The site considered here, on a polymerase nucleotidyl transferase domain-containing protein from the Microgenomates group, mixes aromatic and aliphatic side chains with charged residues and exposed loop backbone. A binder has to cover the nonpolar surface while compensating the polar groups that it takes out of water. The binder is a nanobody (VHH) of 115 residues. All structures and outcomes described here come from prediction, and none has been measured.

Target sequence: MDKTKIKKNLKIYVDRLKKTVDPEKIILFGSFASNKATKWSDIDILVVSDFKNIPEKKRDYILYDLSSGLIKNNDYQPYAITPEEYSGAKSWTIISEIKKDGVVLYSKN

Starting nanobody sequence: QLQLVESGGGLVQAGGSMRLSCAASRNIRRYDVGWHRQAPGKQRELVAKINLVSTYYADSVKGRFTISRDNTKNTVYLQMNSLKVEDTAVYYCAAGTMSSSDPYWGQGTQVTVSS

Residues are numbered sequentially along each chain, not by an antibody scheme. At each step, a script mutates the best nanobody so far, called the incumbent, and the variant is compared with it.

## Step 1: p.Met98Leu

All told, the p.Met98Leu variant is predicted to bind the target more weakly. In the incumbent, Met98 of CDR3 lies against target Leu46, Tyr79, Ile94 and Ile95, while its backbone hydrogen-bonds to target Thr93 and Ile95. The leucine variant cannot be placed reliably. Leucine is also hydrophobic, so its shorter, branched shape may be the difficulty. The starting design stays.

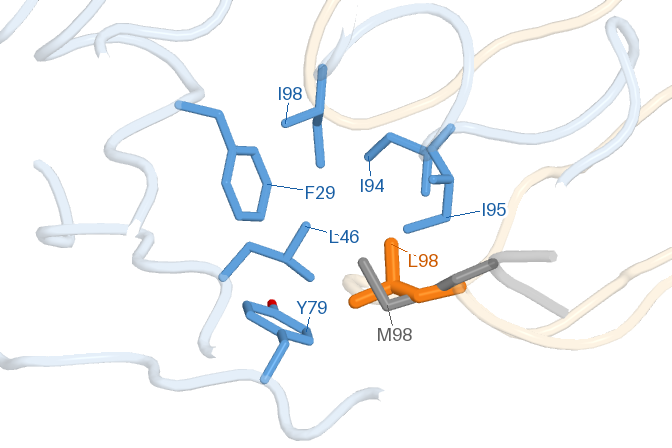
Position 98 in p.Met98Leu, with the old side chain gray, the new one orange and target residues, including Leu46, Tyr79, Ile94 and Ile95, blue. The close-ups each come from a single predicted structure, whose polar contacts are dashed; the discussion ignores those that don't recur across predictions.

## Step 2: p.Ser100Gly

One would expect the p.Ser100Gly variant to bind far more tightly than the incumbent. Ser100 of CDR3 only grazes target Thr93, whereas glycine forms a backbone hydrogen bond to target Lys90. Elsewhere, binder Arg29 settles against target Tyr79, and binder Asp32 loses both its contacts with target Ile94 and its proximity to the like-charged target Glu97. Glycine permits backbone angles unfavorable to other residues, which may let the loop fit better. This variant becomes the incumbent.

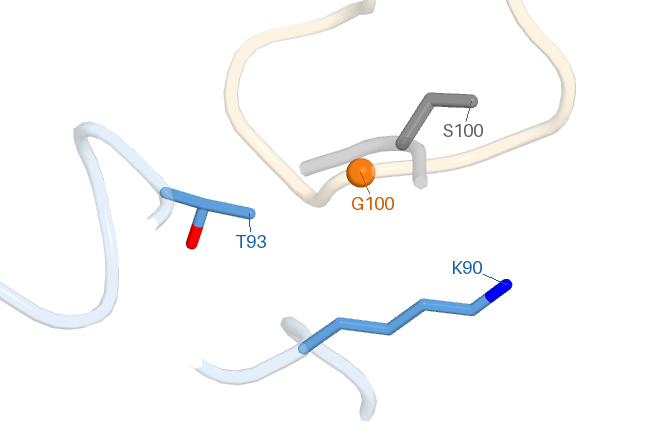
The p.Ser100Gly mutation beside target Lys90 and Thr93.

## Step 3: p.Lys49Leu and p.Gly100Gln

As a result of p.Lys49Leu and p.Gly100Gln, much predicted affinity is lost. Lys49 of CDR2 donates a hydrogen bond to the backbone of target Trp92, which a leucine side chain cannot do, and glutamine may restrict the turn that brings binder Gly100 to target Lys90. No dependable arrangement emerges for the variant, and the two effects cannot be separated. Neither mutation is kept.

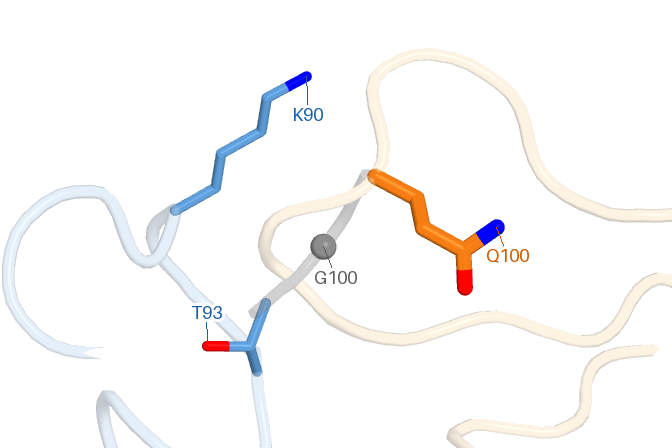
The p.Gly100Gln mutation near target Lys90 and Thr93, with the variant laid onto the earlier design's pose.

## Step 4: p.Met98Tyr

In the presence of p.Met98Tyr, modelled binding appears greatly diminished. Binder Met98 now sits among target Tyr79, Ile81, Ile94 and Ile95, but with tyrosine the binding geometry is uncertain. A rigid ring with a polar tip probably fits poorly where a flexible, nonpolar chain is accommodated. Methionine is retained.

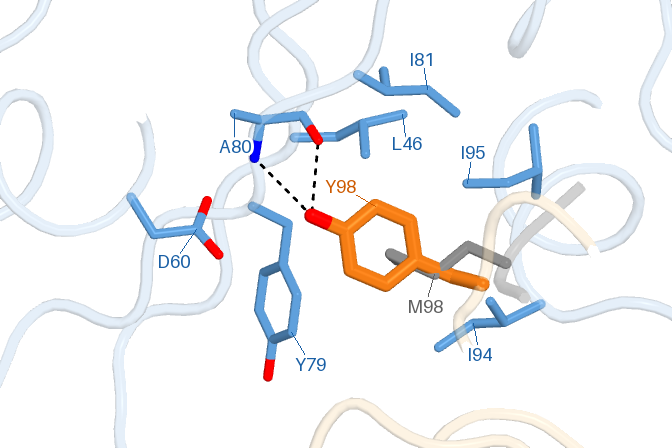
The p.Met98Tyr mutation among target Leu46, Tyr79, Ile81, Ile94 and Ile95.

## Step 5: p.Arg30Asn

Introducing p.Arg30Asn gives a decline in predicted binding. Arg30 of CDR1 forms a salt bridge with target Asp60, rests on target Tyr79 and hydrogen-bonds to the backbone of target Ala80. Asparagine, shorter and neutral, keeps only the tyrosine contact. New hydrogen bonds from binder Asp32 and Asn51 apparently do not compensate, and binder Arg29 and Val53 lose some packing. The incumbent stands.

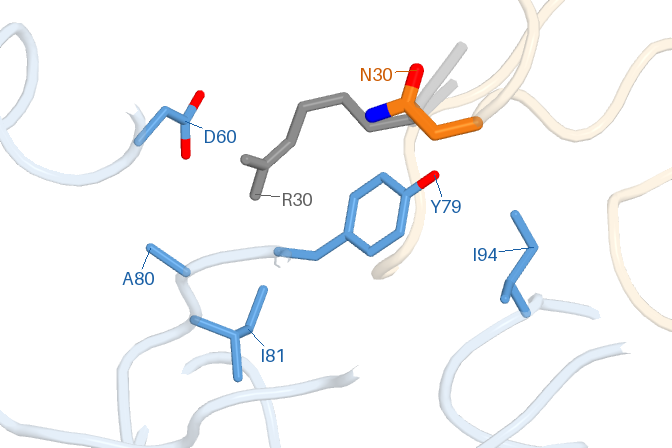
The p.Arg30Asn mutation with target Asp60, Tyr79 and Ala80.

## Step 6: p.Arg30Lys and p.Asp32Glu

The computed effect of p.Arg30Lys with p.Asp32Glu is sharply reduced target engagement. Binder Lys30 preserves the salt bridge to target Asp60 and the contact with target Tyr79, but not the hydrogen bond to target Ala80. Also in CDR1, Glu32 packs against target Thr93 and Ile94 and bonds to the latter's backbone, where aspartate makes only glancing contact. Binder Met98 loses touch with target Ile81. Positive charge alone may be insufficient at position 30, although the glutamate could equally be responsible. Both are discarded.

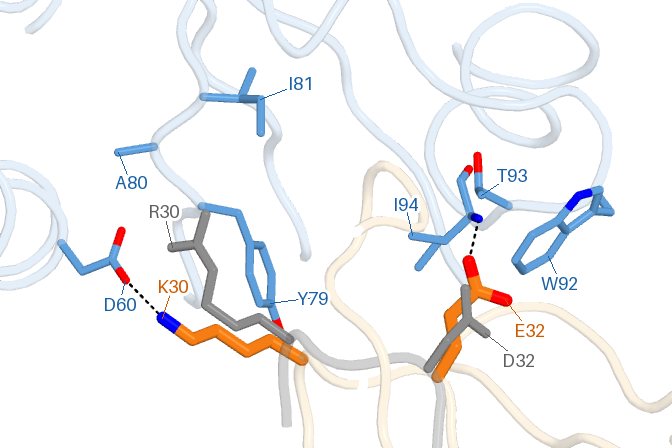
The p.Arg30Lys and p.Asp32Glu mutations with target Asp60, Tyr79, Ala80, Thr93 and Ile94.

## Step 7: p.Val53Leu and p.Gly96Tyr

All told, the variant carrying p.Val53Leu and p.Gly96Tyr is predicted to bind more strongly. In CDR2, Leu53 keeps valine's contacts with target Phe29 and Glu97 and also reaches target Ile94. In CDR3, Tyr96 lies against target Trp92, where glycine has no stable partner. Binder Asn51 gains a hydrogen bond to target Glu97 and binder Leu52 meets target Ile94, although binder Met98 loses its backbone bond to target Ile95. Greater burial of nonpolar surface is a plausible cause, but neither mutation can be credited alone. Both are carried forward.

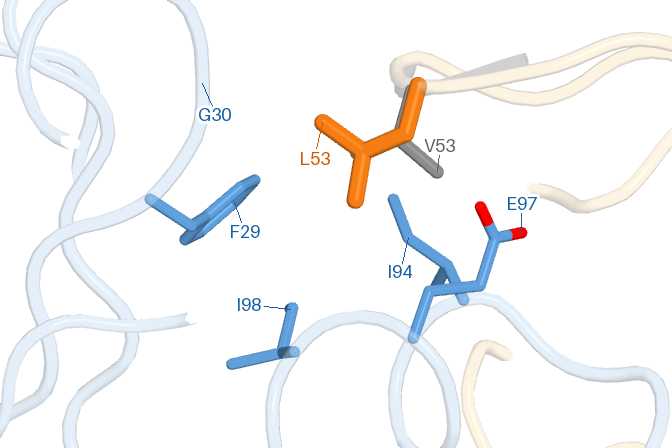
The p.Val53Leu mutation near target Phe29, Ile94 and Glu97.

## Step 8: p.Met98Leu

One would expect p.Met98Leu, applied to the new incumbent, to weaken binding greatly. Leucine keeps the backbone hydrogen bond to target Thr93 and contact with target Ile95, but loses target Tyr79, Ile81 and Ile94. The bonds from binder Arg30 to target Ala80 and from binder Gly100 to target Lys90 also disappear. As in step 1, leucine seems unable to reproduce methionine's reach, and it is not adopted.

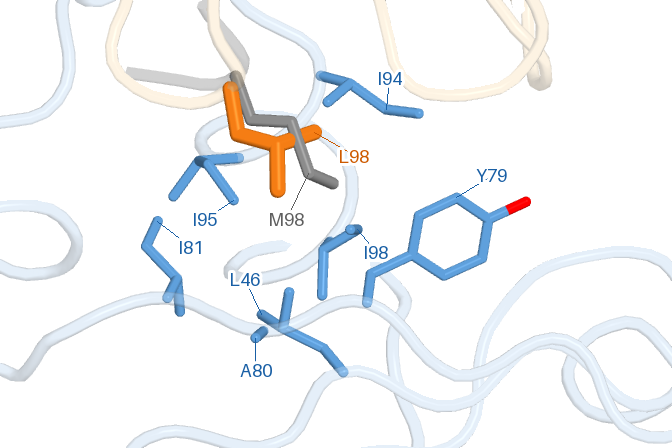
The p.Met98Leu mutation amid target Tyr79, Ile81, Ile94 and Ile95.

## Step 9: p.Asp32Tyr and p.Met98Val

As a result of p.Asp32Tyr and p.Met98Val, computed affinity falls steeply. In the incumbent, binder Asp32 hydrogen-bonds to the backbone of target Ile94, and binder Met98 occupies the adjacent hydrophobic pocket. The variant has no trustworthy placement. Valine may underfill the pocket and tyrosine may crowd its edge, but their contributions are unresolved. The incumbent is unchanged.

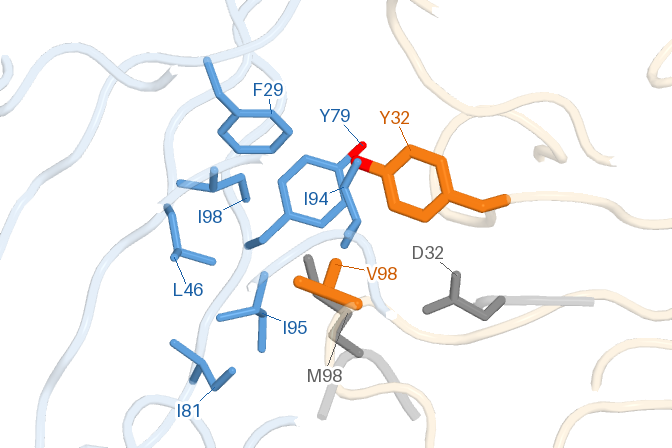
The p.Met98Val and p.Asp32Tyr mutations with target Tyr79, Ile81, Ile94 and Ile95.

## Step 10: p.Ser54His and p.Met98His

In the presence of p.Ser54His and p.Met98His, predicted binding appears much diminished. His54 of CDR2 retains serine's hydrogen bond to target Glu97. Binder His98 still touches target Ile94 and Ile95 but gives up target Tyr79, Ile81 and Thr93, and binder Arg30 and Gly100 also lose contacts. This pattern points to the polar ring at position 98, without isolating it. Neither histidine is kept.

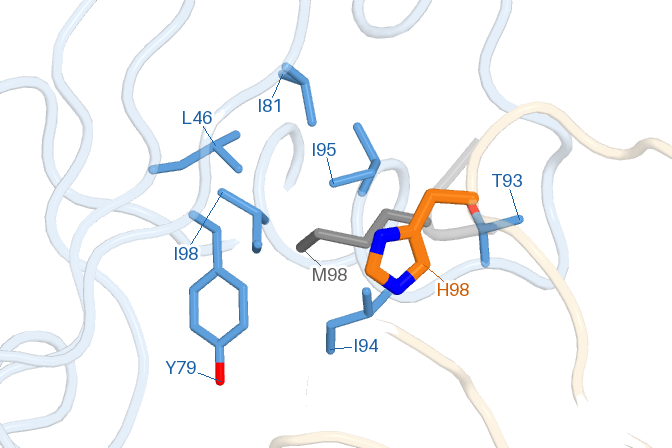
The p.Met98His mutation with target Tyr79, Ile81, Thr93, Ile94 and Ile95.

## Step 11: p.Gly100Ser

Introducing p.Gly100Ser, a return to the starting residue, gives a large decline in modelled binding. Serine merely brushes target Trp92, and the backbone bond to target Lys90 is gone. Binder Arg29 and Ser101 gain packing, but binder Arg30 and Met98 lose hydrogen bonds and binder Leu53 leaves target Phe29. Together with step 2, this suggests that glycine influences how the wider interface seats. Glycine stays.

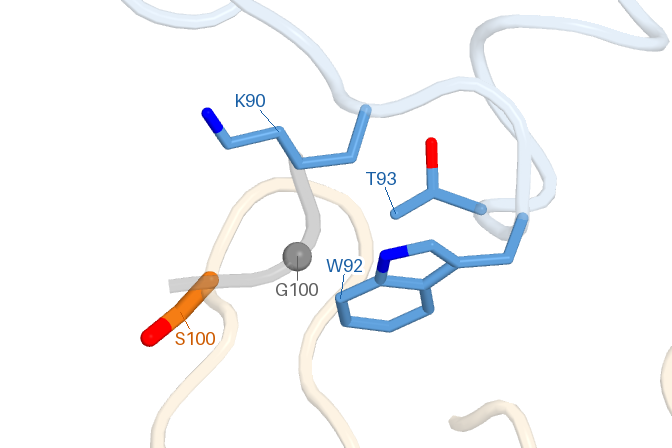
The p.Gly100Ser mutation beside target Lys90, Trp92 and Thr93.

## Step 12: p.Asn51Met

The predicted effect of p.Asn51Met is greatly reduced engagement relative to the incumbent. Asn51 of CDR2 both contacts target Ile94 and hydrogen-bonds to target Glu97. With methionine, no convincing complex is obtained. A longer side chain lacking a donor could leave the target carboxylate poorly compensated. Asparagine is retained.

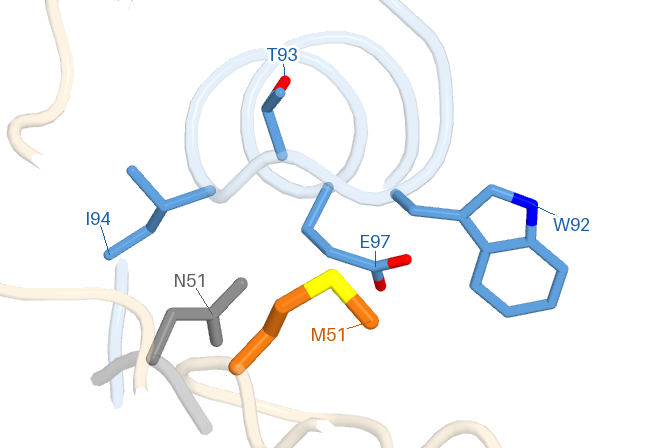
The p.Asn51Met mutation near target Trp92, Thr93, Ile94 and Glu97.

## Step 13: p.Lys49Ser and p.Asn51Tyr

All told, the variant with p.Lys49Ser and p.Asn51Tyr is expected to bind far more weakly. Binder Lys49 lies along target Trp92 and bonds to its backbone, while binder Asn51 engages target Ile94 and Glu97. Serine may be too short for the first role and tyrosine too bulky for the second, but the variant's orientation is too uncertain to tell. Both are dropped.

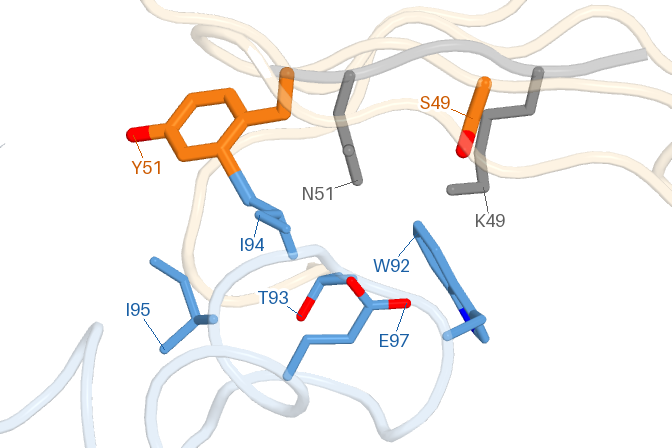
The p.Asn51Tyr and p.Lys49Ser mutations with target Trp92, Ile94 and Glu97.

## Step 14: p.Asn51Leu and p.Leu52Val

One would expect the variant with p.Asn51Leu and p.Leu52Val to bind much more weakly than the incumbent. In CDR2, Leu51 spreads over target Trp92, Thr93, Ile94 and Glu97 but lacks asparagine's hydrogen bond. Binder Val52 keeps target Phe29 and Ile94 but loses target Tyr79. The backbone of binder residues 52 to 54 now bonds to target Glu97, while binder Leu53 loses its packing. The loop appears to rearrange unfavorably despite its new contacts, and either mutation could be the cause. Neither is retained.

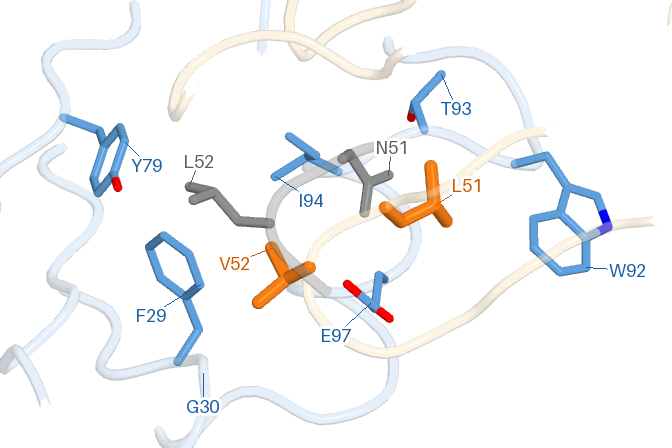
The p.Leu52Val and p.Asn51Leu mutations with target Phe29, Tyr79, Ile94 and Glu97.

## Step 15: p.Lys49Pro and p.Asn51Ile

As a result of p.Lys49Pro and p.Asn51Ile, predicted affinity drops sharply. The mutations remove the side-chain donors to target Trp92 and Glu97, and proline may also distort the binder's backbone. No well-defined binding mode is available to distinguish these possibilities. The incumbent remains.

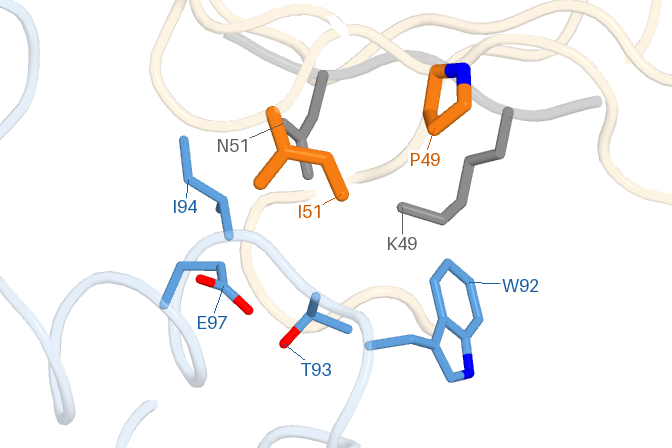
The p.Asn51Ile and p.Lys49Pro mutations near target Trp92, Thr93, Ile94 and Glu97.

## Step 16: p.Pro103Ser

In the presence of p.Pro103Ser, modelled binding appears enhanced. Neither residue at this CDR3 position makes persistent contact with the target, and binder Gly100 loses its hydrogen bond to target Lys90. The contacts do not explain the gain, although releasing proline's constraint on the loop is one possibility. The mutation is kept.

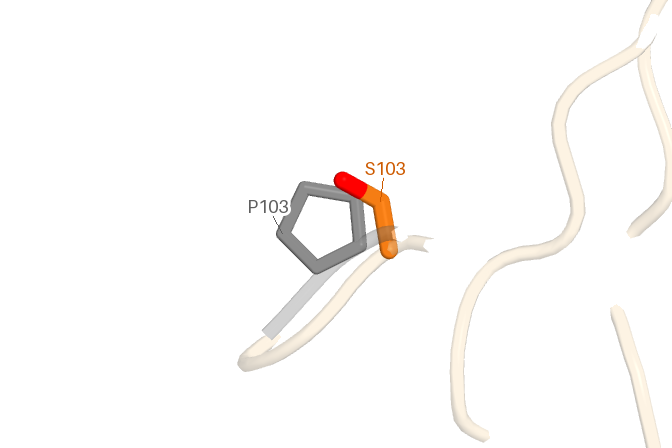
The p.Pro103Ser mutation, with no target residue close enough to be drawn.

## Final design and requirements of the site

The best design overall carries p.Val53Leu, p.Gly96Tyr, p.Ser100Gly and p.Pro103Ser. It is predicted to bind far better than the starting nanobody, and its interface is modelled with confidence.

Final nanobody sequence: QLQLVESGGGLVQAGGSMRLSCAASRNIRRYDVGWHRQAPGKQRELVAKINLLSTYYADSVKGRFTISRDNTKNTVYLQMNSLKVEDTAVYYCAAYTMSGSDSYWGQGTQVTVSS

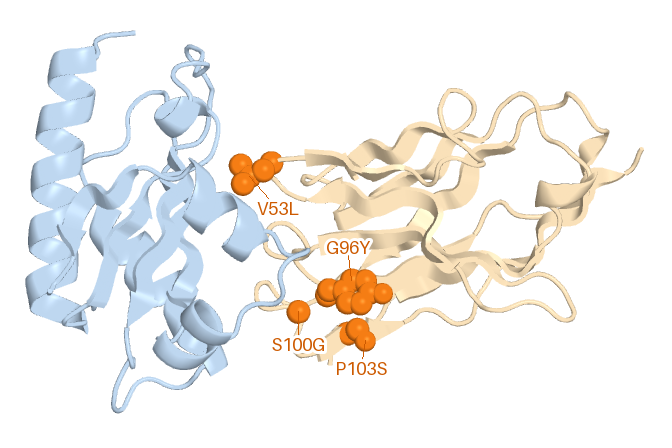
The whole final complex, with the target pale blue, the binder pale orange and side chains that differ from the start as orange spheres.

The predictions favor a flexible, unbranched methionine at binder position 98, in the pocket formed by target Leu46, Tyr79, Ile81, Ile94 and Ile95. Around it, binder Leu52 and Leu53 cover target Phe29 and Ile94, and binder Tyr96 meets target Trp92, although the benefit of Leu53 and Tyr96 is seen only jointly. In CDR3, glycine is favored at position 100 and serine over proline at 103, probably for conformational reasons, since the final design does without the glycine's hydrogen bond.

The preferred polar contacts include binder Arg30 with target Asp60 and Ala80, and a compact donor, binder Asn51, with target Glu97. The best model also pairs binder Arg29 with target Asp42 and Asp44, binder Lys49 with the backbone of target Trp92, and binder Ser54 with target Glu97, but these positions are not tested singly. The predictions argue against branched or aromatic replacements at binder position 98, a short neutral residue at 30, hydrophobic residues at 51, and giving up glycine at 100.